# Substitutions in an antibody Fv against a bacterial C_GCAxxG_C_C family protein

Target sequence: MTDRVQTAVALRGEKGYNCAQAVLAAYADLFGLDEPTALKIAEGFGTGMGGMGETCGALTAAYMLVGLMNATGSPDKAVRADTYKKVRELTRAFKNETGATLCRELKGEGGRPVVPCPVCIATAARLFEETMNRAGKAAKIKSID

Starting heavy and light chains: VH: QVQLQQPGTDLVKPGASVKLSCKASGYTFKVQDIHWVKQRPGQGLEWIGNIDLRYGIKNQNEKFKNKATLTVDKSSSTAYMHLSSLTSEDSAVYYCAIQRRGLAYWGQGTTLTVSS VL: DIVMTQSQKFMSTSVGDRVSVTCKASQNIKKNVAWYQQKPGQSPKALIYSASKRYSGVPDRFTGSGSGTDFTLTISDVQSEDLTEYFCEQDYDKTSTFGGGTKLEIK

The site on this C_GCAxxG_C_C family protein included a helix end around Glu97, a loop carrying Glu109 and Arg112, and a helical face running from Pro118 to Arg126. Antibody residues are marked heavy or light, all others belong to the target, and numbering is sequential along each chain. Every structure and binding outcome here was computed rather than measured. Each mutant was compared with the template, the best design up to that point.

## Heavy CDR1 and CDR2 against the helices

Owing to heavy valine 31 to arginine and heavy isoleucine 57 to valine, the predicted complex weakened greatly. Heavy Val31 had lain against Glu97 and Val119, sharing a backbone hydrogen bond with Glu97, while heavy Ile57 covered Pro118 and Val119. The mutant could not be placed reliably. A bulky charge or a shortened side chain might each have disturbed the packing around Val119.

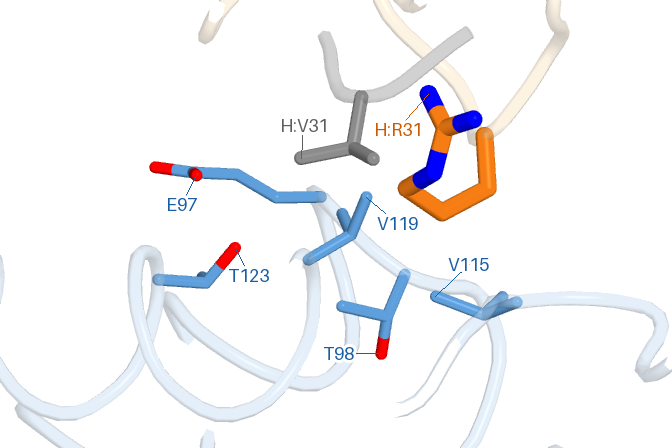
Heavy valine 31 to arginine, with the old side chain gray, the new one orange and target residues, including Glu97 and Val119, blue. The close-ups each come from a single predicted structure, whose polar contacts are dashed; some don't hold up in repeat predictions, and the text doesn't count them.

Under the variant combining heavy phenylalanine 29 to tryptophan and heavy aspartate 52 to proline, the modelled interaction was strongly disfavoured. Heavy Phe29 had rested on Glu97, Thr98 and Gly99, and heavy Asp52 on Val119. No dependable arrangement emerged, leaving ring size and proline's constrained backbone as possible causes.

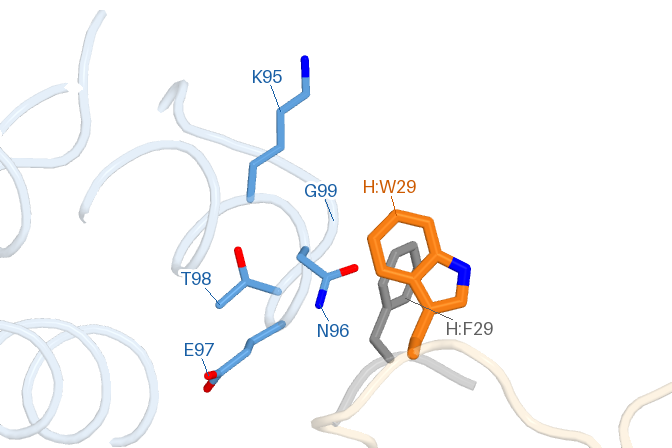
Heavy phenylalanine 29 to tryptophan, laid onto the template's pose beside Glu97, Thr98 and Gly99.

The next mutant carried heavy phenylalanine 29 to tyrosine; predicted binding was enhanced. The ring stayed on Thr98 and Gly99 but left Glu97, which gained a backbone hydrogen bond with heavy Lys30. Heavy Val31 exchanged its packing against Glu97 for Thr98 and Val115. The added hydroxyl may have helped by reseating the loop. This mutant became the template.

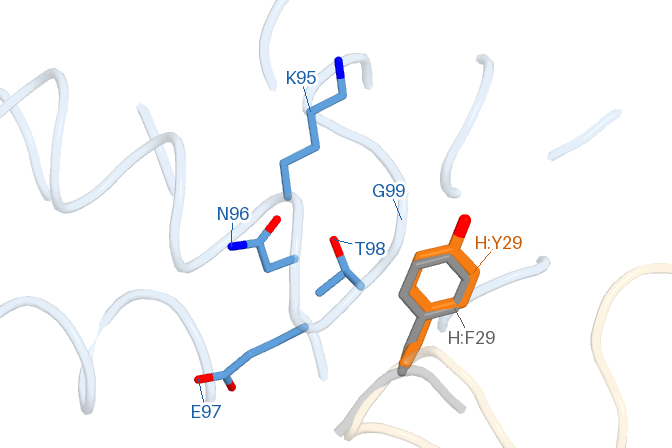
Heavy phenylalanine 29 to tyrosine beside Glu97, Thr98 and Gly99.

Owing to heavy arginine 54 to phenylalanine and light aspartate 93 to serine, the computed complex strengthened. Heavy Arg54 had held its positive charge against Arg126, and phenylalanine kept that contact without the repulsion. Light Asp93 had only grazed Arg112, and serine found no lasting partner. Salt bridges appeared from heavy Lys30 to Glu97 and from heavy Arg101 to Glu109, although the lysine also approached Arg126. Charge relief was a plausible cause, but neither substitution was tested alone. Both were kept.

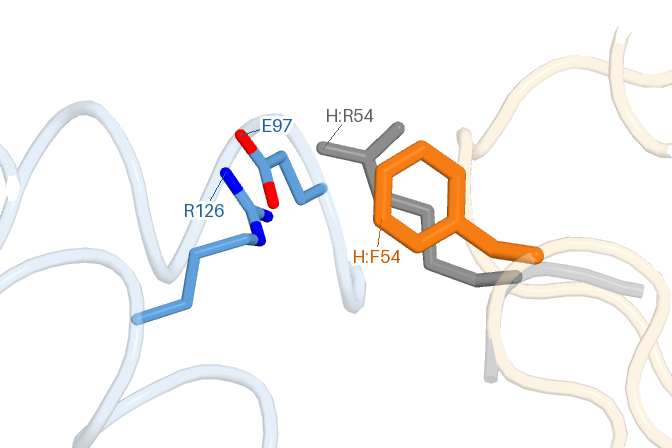
Heavy arginine 54 to phenylalanine near Glu97 and Arg126.

With heavy aspartate 33 to threonine and heavy isoleucine 34 to leucine, the predicted interaction was favoured. Before and after, heavy residue 33 merely brushed Pro116 and heavy residue 34 made no persistent contact. However, heavy Gln99 and the backbone of heavy Arg101 gained hydrogen bonds to Arg112, suggesting an indirect effect through heavy CDR3. Both substitutions entered the template.

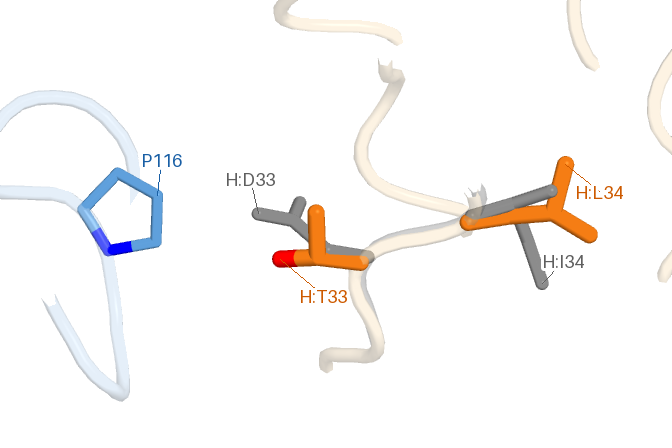
Heavy aspartate 33 to threonine and heavy isoleucine 34 to leucine, shown with Pro116.

## Heavy CDR2 on the face around Val119

One mutant carried heavy tyrosine 55 to histidine; computed binding was diminished. Tyrosine had packed against Met1, Val119, Ala122 and Thr123 while hydrogen bonding to Thr123 and Arg126. Histidine lost those bonds and the Val119 contact, probably for lack of reach. Heavy Gln99 also lost its bond to Arg112.

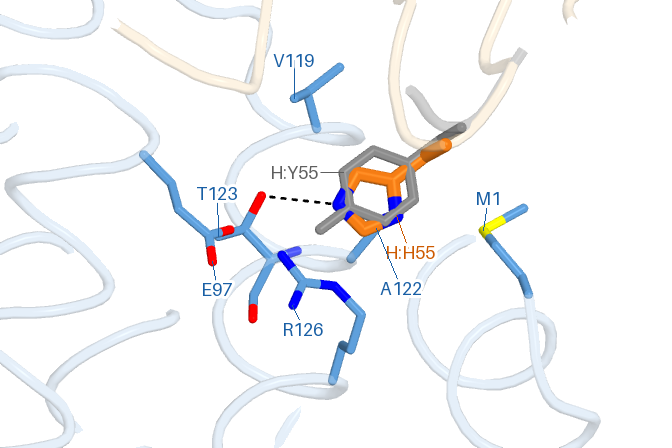
Heavy tyrosine 55 to histidine among Met1, Val119, Ala122, Thr123 and Arg126.

Owing to heavy tyrosine 55 to threonine and heavy isoleucine 57 to phenylalanine, the modelled complex weakened sharply. No trustworthy pose remained. Threonine was probably too short to replace the ring, and phenylalanine may have fitted poorly where isoleucine had met Met1, Pro118 and Val119.

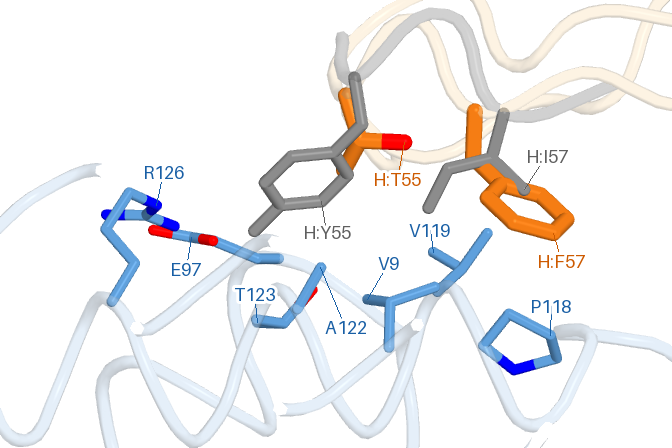
Heavy tyrosine 55 to threonine and heavy isoleucine 57 to phenylalanine near Pro118, Val119 and Thr123.

Under heavy isoleucine 57 to serine alone, the predicted interaction was heavily disfavoured. The antibody had no well-defined placement. A small polar side chain presumably could not replace isoleucine's cover of the nonpolar patch formed by Met1, Pro118 and Val119.

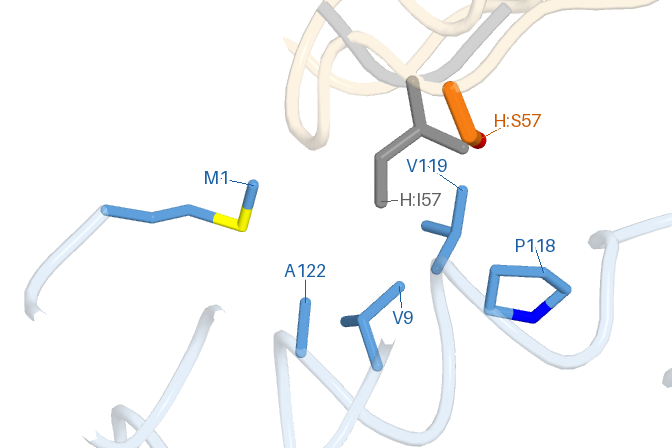
Heavy isoleucine 57 to serine, laid onto the template's pose near Met1, Pro118 and Val119.

Another mutant paired heavy aspartate 52 to glutamate with heavy tyrosine 55 to asparagine; expected binding was greatly diminished. Both original residues had touched Val119, but the new pose was too uncertain to interpret. Asparagine offered hydrogen bonding without tyrosine's broad surface, and the longer glutamate may have added strain.

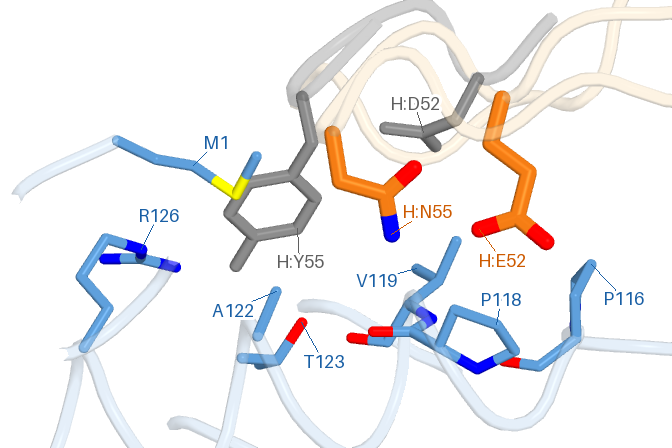
Heavy aspartate 52 to glutamate and heavy tyrosine 55 to asparagine, laid onto the template's pose near Val119, Thr123 and Arg126.

Owing to heavy tyrosine 55 to valine, the computed complex became far weaker. Of tyrosine's contacts, valine retained only Val119. Heavy Val31 and heavy Phe54 gained packing against Glu97, but heavy Tyr29 lost the contact it had by then regained there, and heavy Lys30 lost its salt bridge. Hydrophobicity alone appeared insufficient, and the template kept tyrosine.

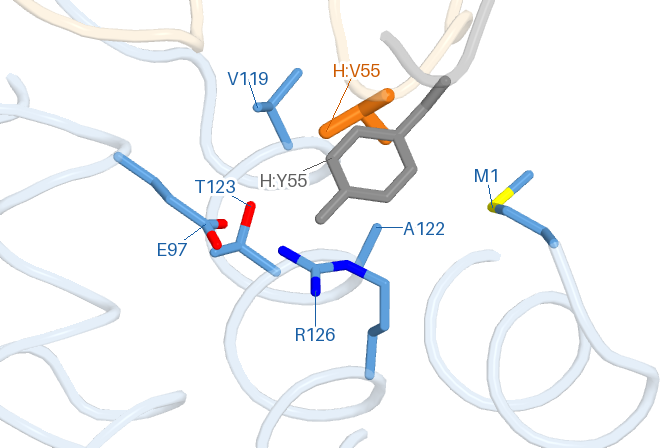
Heavy tyrosine 55 to valine near Val119, Ala122, Thr123 and Arg126.

## Light CDR3 at Arg112

Under light aspartate 91 to leucine, the modelled interaction was favoured. Leucine gave up the salt bridge that aspartate made with Arg112 in the template, but preserved the packing and backbone hydrogen bond. Light Ser96 replaced heavy Gln99 as a hydrogen-bond partner of Arg112, and heavy Val31 regained contact with Val115. With light Glu89 already pairing with the charge, leucine may have better suited the arginine's aliphatic stem. It was carried forward.

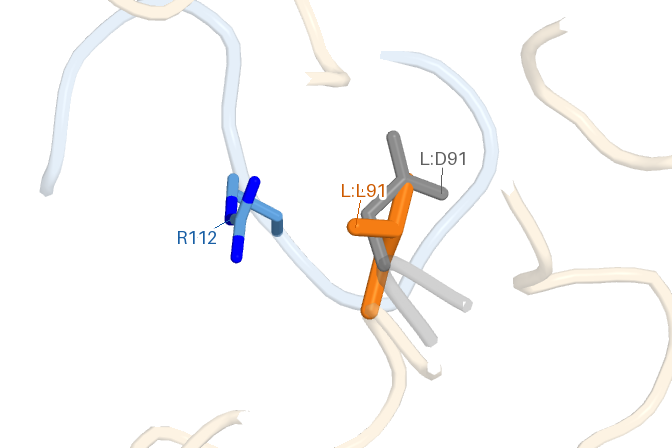
Light aspartate 91 to leucine beside Arg112.

## The heavy loops across the site

A further mutant combined heavy tyrosine 29 to phenylalanine with heavy aspartate 52 to glutamate; predicted binding fell steeply. The antibody shifted, taking heavy residue 29 off Glu97 to Gly99 and heavy residue 52 off Val119. Heavy Lys30 let go of Glu97, while heavy Val31 reached Val9 and Pro118. Phenylalanine had sat on the target in the starting design, which cast suspicion on glutamate without isolating it.

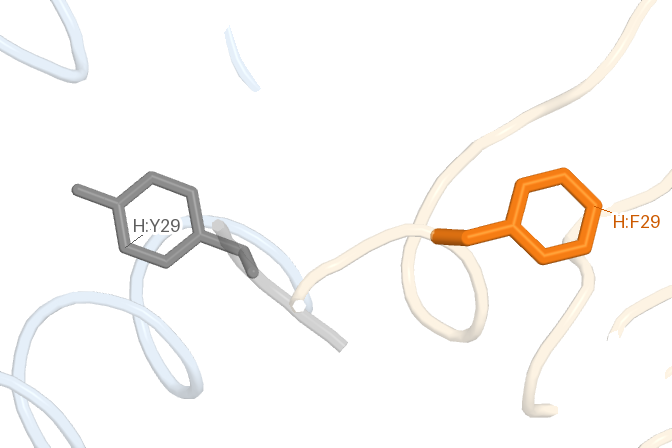
Heavy tyrosine 29 to phenylalanine, with the template laid onto the mutant's pose.

Owing to heavy tyrosine 55 to phenylalanine and heavy arginine 101 to lysine, the modelled complex weakened. Phenylalanine preserved the ring's packing but could not hydrogen bond to Thr123 or Arg126. Lysine traded arginine's bonds with Gly110 and Arg112 for a salt bridge to Glu109, which lost its bond to light Ser50. Either set of missing hydrogen bonds could have been responsible.

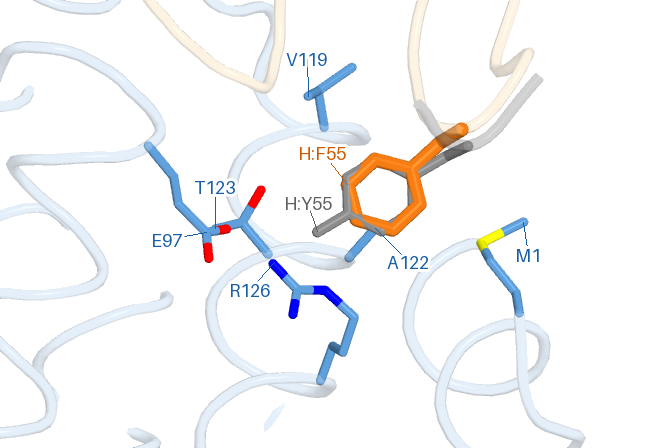
Heavy tyrosine 55 to phenylalanine near Met1, Val119, Thr123 and Arg126.

With heavy phenylalanine 54 to leucine and heavy tyrosine 55 to arginine, the computed interaction was strongly disfavoured. No credible binding mode was found. The pair removed the aromatic surfaces that had lain along the helix and may have reintroduced repulsion near Arg126.

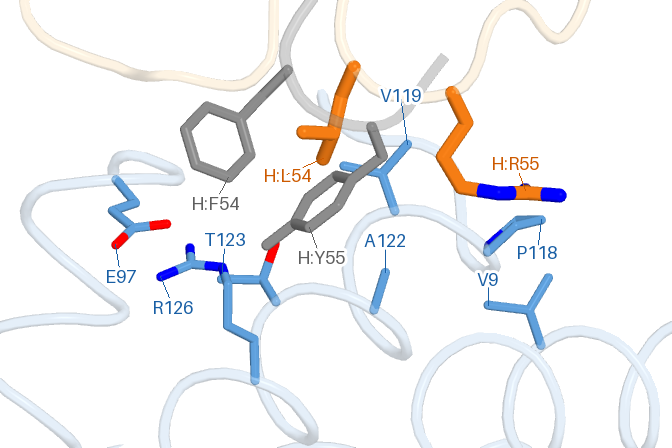
Heavy phenylalanine 54 to leucine and heavy tyrosine 55 to arginine near Val119, Thr123 and Arg126.

The next mutant carried heavy aspartate 52 to methionine; predicted binding was diminished. Methionine kept Val119 and added Pro116 and Pro118, and heavy Arg101 reached Pro113. Yet heavy Ile57 lost Val119 and light Ser50 lost its bond to Glu109. The longer side chain may have gained its contacts by displacing a more useful neighbour.

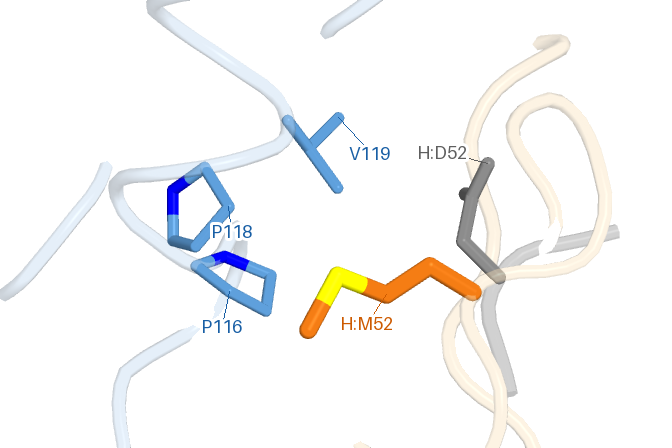
Heavy aspartate 52 to methionine near Pro116, Pro118 and Val119.

## The whole interface

The best design carried heavy Tyr29, Thr33, Leu34 and Phe54 with light Leu91 and Ser93. Its interface was modelled with confidence, and its predicted binding was far better than that of the starting design.

Final sequences: VH: QVQLQQPGTDLVKPGASVKLSCKASGYTYKVQTLHWVKQRPGQGLEWIGNIDLFYGIKNQNEKFKNKATLTVDKSSSTAYMHLSSLTSEDSAVYYCAIQRRGLAYWGQGTTLTVSS VL: DIVMTQSQKFMSTSVGDRVSVTCKASQNIKKNVAWYQQKPGQSPKALIYSASKRYSGVPDRFTGSGSGTDFTLTISDVQSEDLTEYFCEQLYSKTSTFGGGTKLEIK

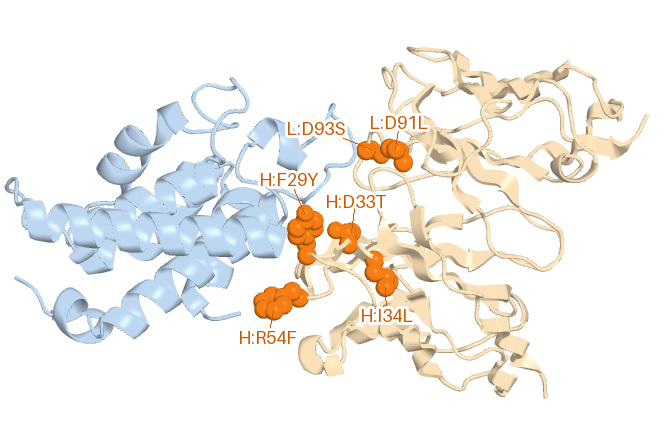
The final complex, with the target pale blue, the antibody pale orange and side chains that differ from the start as orange spheres.

On the helical face, the predictions favoured tyrosine at heavy 55, which combined broad packing with hydrogen bonds, and nonpolar isoleucine at heavy 57. They preferred short aspartate at heavy 52 and, within a paired substitution, uncharged phenylalanine at heavy 54 beside Arg126. Around Glu97, they favoured heavy Tyr29, with backbone bonds from heavy Lys30 and Val31. Arg112 was best served by an acid at light 89, leucine at light 91, and hydrogen bonds from light Ser96 and heavy Arg101.

The predictions argued against replacing heavy Tyr55, making heavy 57 small and polar, or lengthening heavy 52. Arginine at heavy 31 and tryptophan at heavy 29 also looked unpromising, although each was seen only alongside another substitution.